A phenylalanine stands out from a helix rich in glycine and alanine on the target, a GyrI-like small molecule binding domain-containing protein from Nonomuraea. Beside it lies a hollow lined by aliphatic and aromatic side chains, with glutamates at one end.

The target's sequence is: MLVELKTYGPATCLSVTGMGAPGGAEHVAAIGALFAVAGGMGGPAGPLEGLWWVEDPRPGLEVERELWRWHLMLPAAGALEPGALESARELVRSPGSAVDRVRVVTYTEGLCVEALHLGPFSEEYVTLKAMEEFMAERGLVVNGPHHEVYLTPLDDPEPRTVLRQPVRQG

The starting binder, a helical minibinder of 79 residues, is: GDDDDNDELIKRIVQLFIQLLSENSDEEVARRFFRIFSEEELERMIRAIIEQGFRDKSPEEIIEFFLRFIQSFLILIKR

Every structure and every effect on binding described here comes from computer prediction, not experiment.

The binder's second and third helices rest against the target's Val28 to Gly39 helix and the region around Leu91, while its fourth runs past the target's Phe35 into the hollow. Each round mutates the reference, the best design so far, and is compared with it.

Round 1 tests Q71K in the fourth helix, where the glutamine only grazes the target's Pro153, Leu154 and Asp155. The mutation is predicted to be harmless but brings no gain, so the reference stays. The lysine lies against Pro153 and Leu154 and forms a salt bridge with Asp155. Such a bridge, at the edge of a site, probably earns little because water competes for both charges.

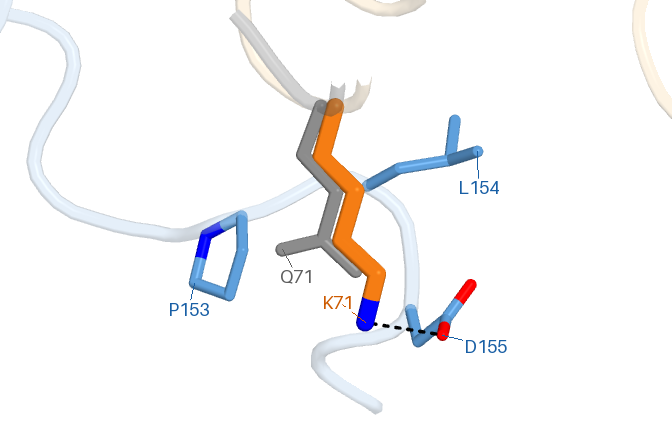
Q71K beside the target's Pro153, Leu154 and Asp155, with the old side chain gray, the new one orange and target residues blue. The close-ups each come from a single predicted structure, whose polar contacts are dashed; a bond that most other predictions lack is treated as absent in the text.

Round 2 combines R68K and R79I. The binder's Arg68 touches the target's Ala45, while its terminal Arg79 lies against Trp52 and Phe121, hydrogen-bonds through the backbone to Arg65, and forms salt bridges with Glu124 and Glu148. Computed binding goes down sharply, and the variant has no reliable placement. Losing the charge that pairs with the glutamates is the likelier cause, though neither mutation is tested alone.

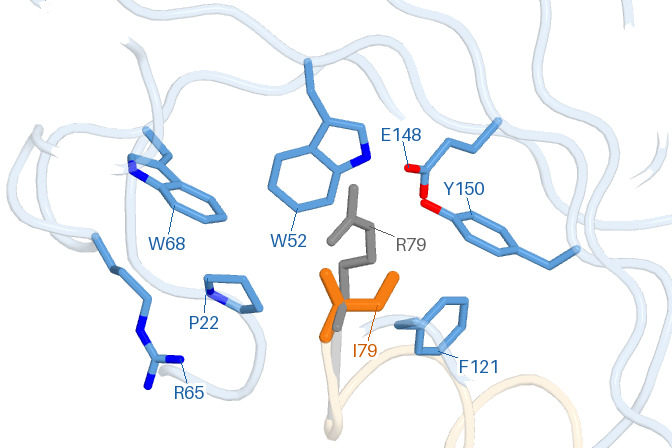
R79I among the target's Trp52, Arg65, Phe121 and Glu148.

Round 3 makes Q52E in the third helix and L74A in the fourth, whose original side chains touch the target's Leu91 and Leu154 respectively. The variant ranks level with the reference and is set aside. Glutamate and alanine keep the same partners, suggesting that these contacts tolerate changes in charge and size.

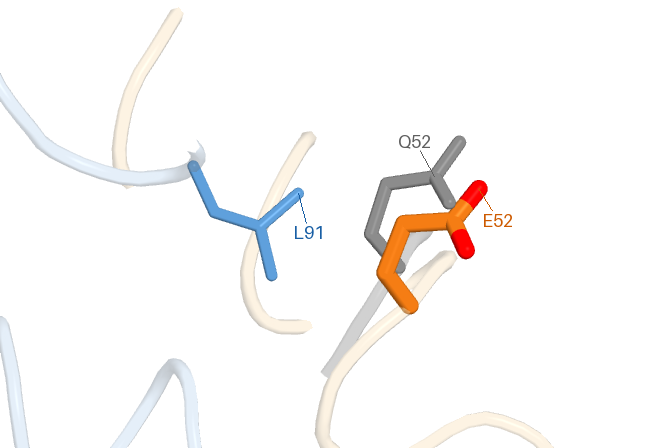
Q52E next to the target's Leu91.

In round 4, F65W enlarges a fourth-helix ring that covers the target's Phe35, Ala38, Gly39 and Ala45. Computed binding holds steady, and so does the reference. Tryptophan keeps those neighbours, adds Pro44 and hydrogen-bonds to the backbone of Gly43, but the binder's Phe69 loses touch with the target's Gly32. The gains and the loss may cancel.

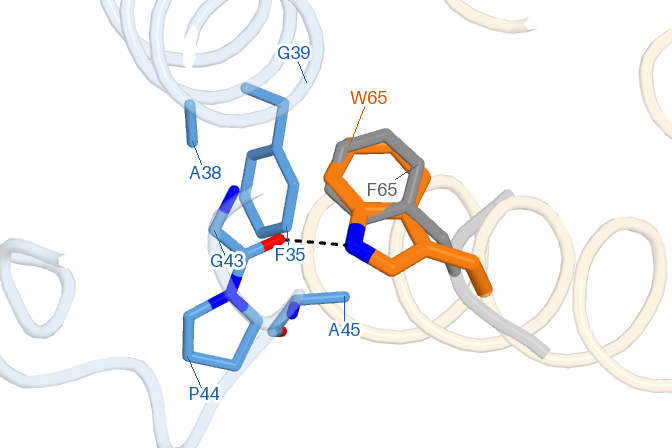
F65W over the target's Phe35, Gly39, Gly43 and Pro44.

F73L, in round 5, replaces a fourth-helix ring resting on the target's Val28 and Ile31. It is expected neither to help nor to hurt, and is not kept. Leucine reaches only Ile31, so the ring's contact with Val28 appears dispensable.

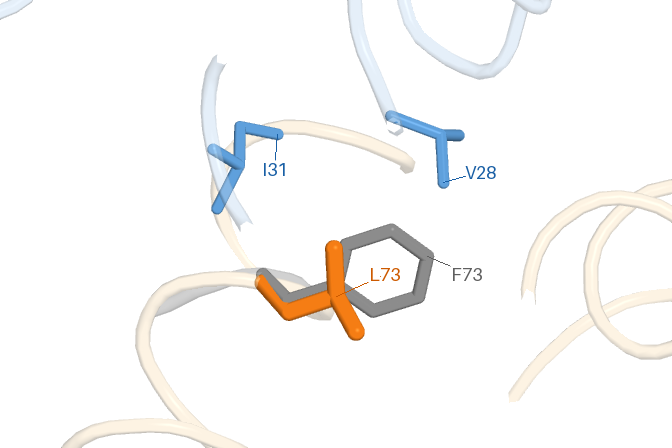
F73L facing the target's Val28 and Ile31.

Round 6 pairs F65L, at the ring beside the target's Phe35, with I75P, at an isoleucine nestled among the target's Phe121, Tyr150, Pro153 and Leu154. The pair is predicted to be very harmful, leaving the binder's position uncertain. Proline lacks the backbone NH a helix needs and may distort the fourth helix, while leucine covers less surface than phenylalanine. Either or both could be responsible.

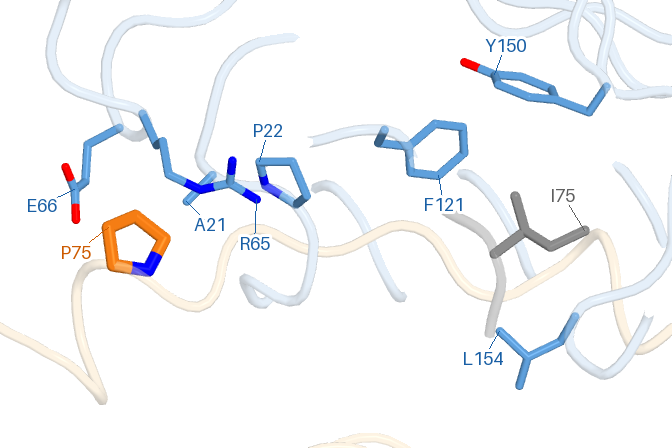
I75P, laid onto the earlier design's pose, near the target's Phe121, Tyr150 and Leu154.

Round 7 changes the same isoleucine alone, with I75L. Computed binding goes up, and the variant becomes the reference. Leucine keeps the target's Phe121 and Tyr150 but lets go of Pro153 and Leu154, so added contacts do not explain the gain. Leucine favors helices more than β-branched isoleucine does, and it may also fit the aromatic rings more comfortably.

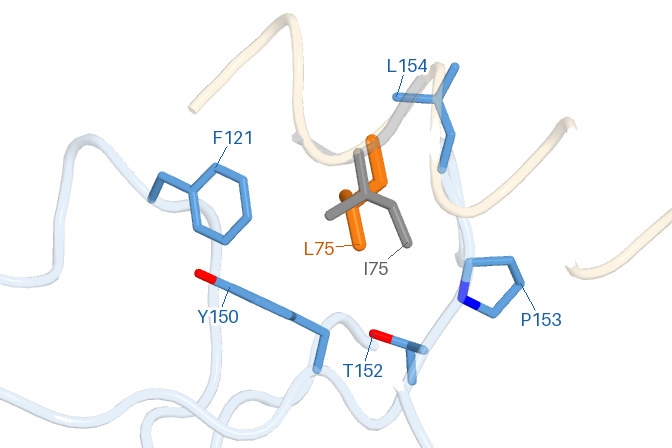
I75L with the target's Phe121, Tyr150, Pro153 and Leu154.

Next door, round 8 tries L76W on a leucine that reaches into the hollow formed by the target's Ile31, Leu48, Leu72 and Tyr150. This design ranks far lower and is dropped. Tryptophan retains those partners and also meets His27, Gly50 and Trp52. In an enclosed space, extra neighbours can mean crowding, and the indole is probably too large.

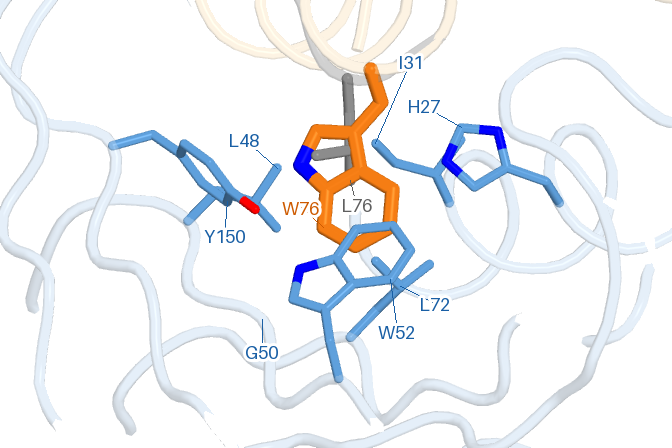
L76W amid the target's His27, Ile31, Leu48, Trp52, Leu72 and Tyr150.

Round 9 introduces F33L and F54I. The binder's Phe33, in the second helix, touches the target's Val28, and its loop residue Phe54 lies over Gly39, Gly42 and Gly43. Together the mutations are expected to hurt badly. Leucine still meets Val28, but isoleucine misses Gly43, and the binder's Leu76 and Arg79 lose packing against the target's Leu72 and Glu148. A flat ring may suit bare glycine backbone better, although the two effects cannot be separated.

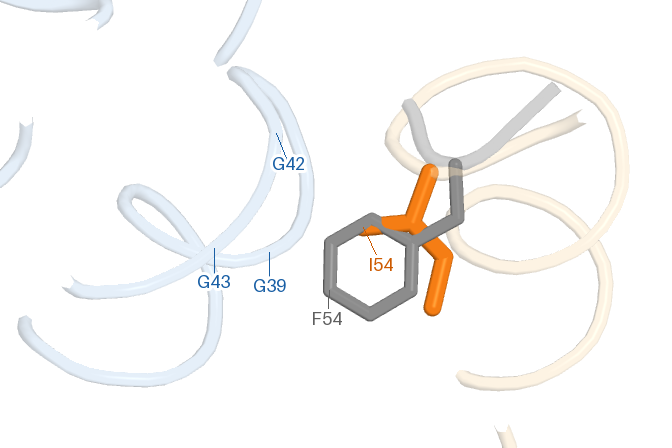
F54I above the target's Gly39, Gly42 and Gly43.

With F65T, round 10 returns to the ring that now spans the target's Phe35, Gly39, Gly43 and Pro44. Computed binding goes down steeply, and no dependable complex emerges. Threonine is small, polar and poorly suited to helices. Since tryptophan is tolerated here, the position appears to need a broad hydrophobic face.

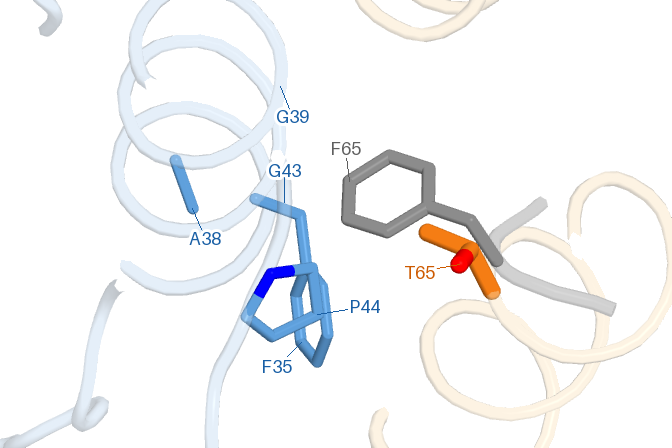
F65T near the target's Phe35, Gly39, Gly43 and Pro44.

Round 11 makes G53M at the end of the third helix, where the glycine skims the target's Gly39, Gly40, Gly42 and Leu91. The prediction is that this is very harmful. Methionine touches Gly42, but the binder's Phe54 comes away from Gly39 and Gly42, and its Met45 from the target's Ala36. The side chain probably wedges apart surfaces that glycine allows to meet.

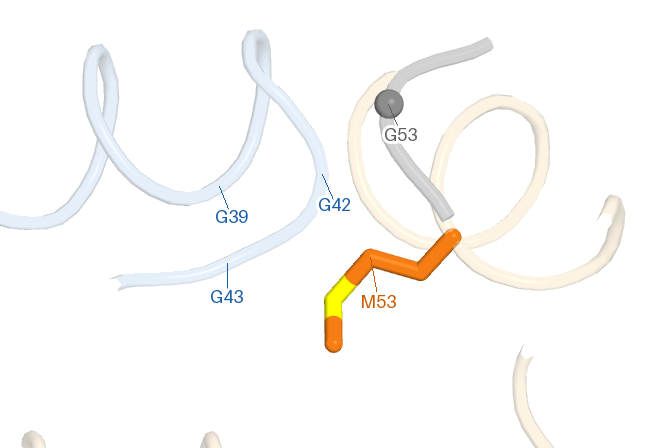
G53M by the target's Gly39, Gly42 and Gly43, with the old binder laid onto the new pose.

In round 12, I36V shortens a second-helix residue touching the target's Val28 and Ala29. The ranking is essentially unchanged, and isoleucine stays. Valine keeps only Ala29, again suggesting that a single contact with Val28 is worth little.

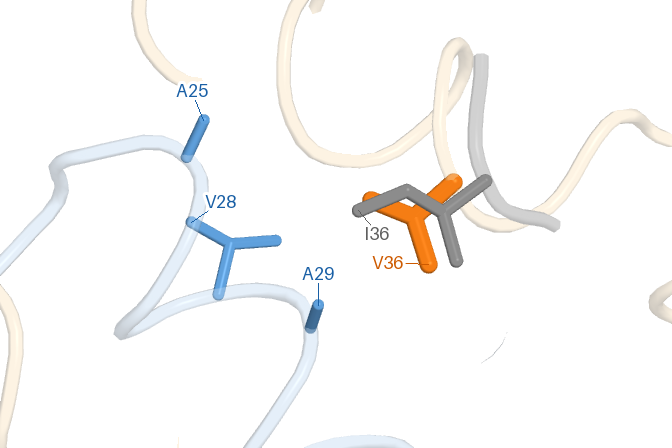
I36V alongside the target's Ala25, Val28 and Ala29.

Round 13 joins R68V and F73M. In the reference, the binder's Arg68 only brushes the target's Phe35, Pro44 and Gly46, while Phe73 still meets Val28 and Ile31. The combination is predicted to be harmless, without earning a place. Valine settles against Phe35, and methionine keeps both of the ring's partners. Position 68 seems not to need its charge, which strengthens the suspicion on R79I in round 2.

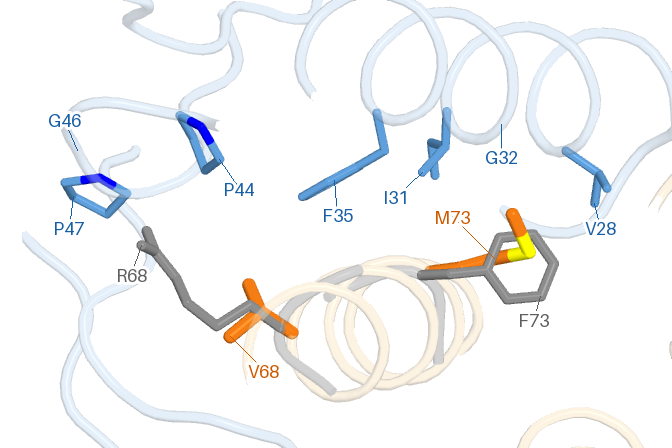
F73M and R68V with the target's Val28, Ile31, Phe35 and Pro44.

Round 14 tries Q52K, next to the target's Leu91, together with F73V, opposite Val28 and Ile31. The variant ranks higher and takes over as the reference, with I75L retained. Lysine still touches Leu91, whereas valine scarcely reaches Ile31. Elsewhere, the binder's Leu67 and Arg68 meet the target's Leu154, and its Gln71 hydrogen-bonds to the backbone of Thr152. The fourth helix may have settled differently against that loop, but neither mutation can claim the credit alone.

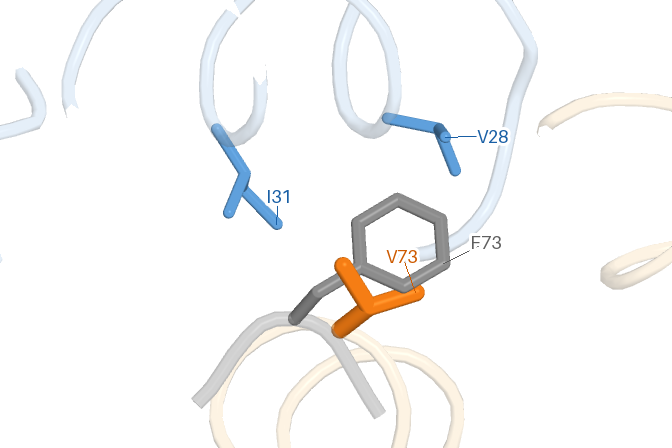
F73V opposite the target's Val28 and Ile31.

Round 15 brings R44S and R79K. The binder's Arg44, in the third helix, hydrogen-bonds to the backbone of the target's Leu91 and Arg93, and Arg79 bridges Glu124 and Glu148 beside Pro22, Trp52 and Phe121. Computed binding hardly moves, so both arginines remain. Serine makes no lasting contact, while lysine preserves the salt bridges and most of the packing. Positive charge at the terminus therefore seems to matter more than arginine's particular shape.

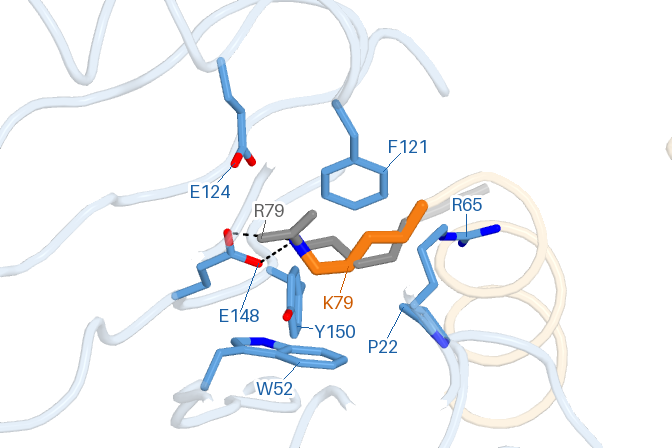
R79K with the target's Trp52, Phe121, Glu124 and Glu148.

F69Y, in round 16, adds a hydroxyl to a fourth-helix ring lying on the target's Gly32 and Phe35. It is expected to hurt and is discarded. Tyrosine keeps both contacts, reaches Ala36 and hydrogen-bonds to the backbone of Gly32, but the binder's contacts with Leu154 and Thr152 gained in round 14 disappear. Accommodating the hydroxyl may shift the helix at a cost the new bond cannot repay.

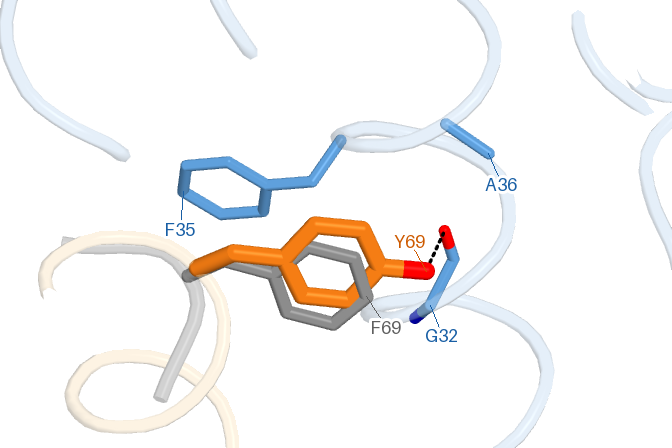
F69Y against the target's Gly32, Phe35 and Ala36.

Round 17 swaps the same ring for an aliphatic side chain with F69L. The result ranks much lower than the reference. Leucine holds the target's Phe35 but not Gly32, and the binder's Ile36, Met45 and Phe65 lose the target's Val28, Ala36 and Phe35 respectively. Phenylalanine apparently fits the space over the glycine closely and supports the surrounding interface.

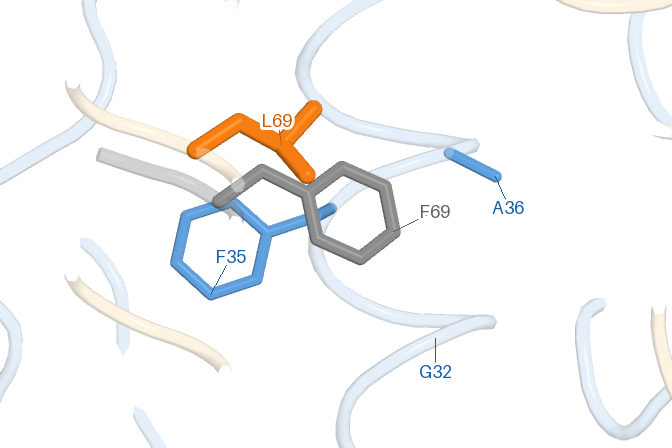
F69L beside the target's Gly32, Phe35 and Ala36.

In round 18, I77A trims a residue near the end of the fourth helix that touches the target's Gly23. The mutation is predicted to be helpful and is kept. Alanine makes only glancing contact with Pro22 and Gly23, while the binder's Arg79 gains the target's Trp68. A smaller, helix-favoring residue may let the terminus seat itself better.

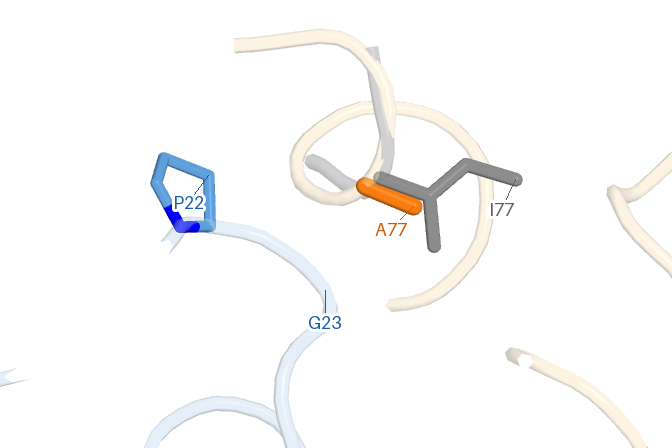
I77A near the target's Pro22 and Gly23.

The best design overall carries Q52K, F73V, I75L and I77A. It ranks far higher than the start, and its interface is predicted with confidence.

Its sequence is: GDDDDNDELIKRIVQLFIQLLSENSDEEVARRFFRIFSEEELERMIRAIIEKGFRDKSPEEIIEFFLRFIQSVLLLAKR

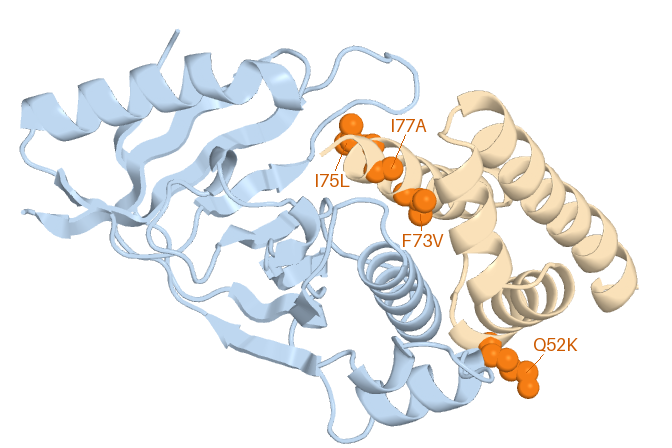
The final complex, with the target pale blue, the binder pale orange and side chains that differ from the start as orange spheres.

For this target, the predictions favor a binder whose fourth helix lays aromatic rings beside the target's Phe35: phenylalanine or tryptophan at position 65, and phenylalanine at 69. They favor leucine at 75 against the target's Phe121 and Tyr150, leucine at 76 in the hollow, and a terminal arginine or lysine for Glu124 and Glu148. Glycine at binder position 53 allows a close approach to the target's glycine-rich stretch, and the phenylalanines at 33 and 54 are safest retained. Alanine suits position 77, while 36, 44, 52, 68, 71, 73 and 74 appear to allow some choice.

The predictions argue against oversized side chains at 53 and 76, small ones at 65, tyrosine or leucine at 69, and probably proline within the fourth helix or an uncharged side chain at 79. An added hydrogen bond or salt bridge does not by itself raise computed binding here, and a close fit appears to matter more.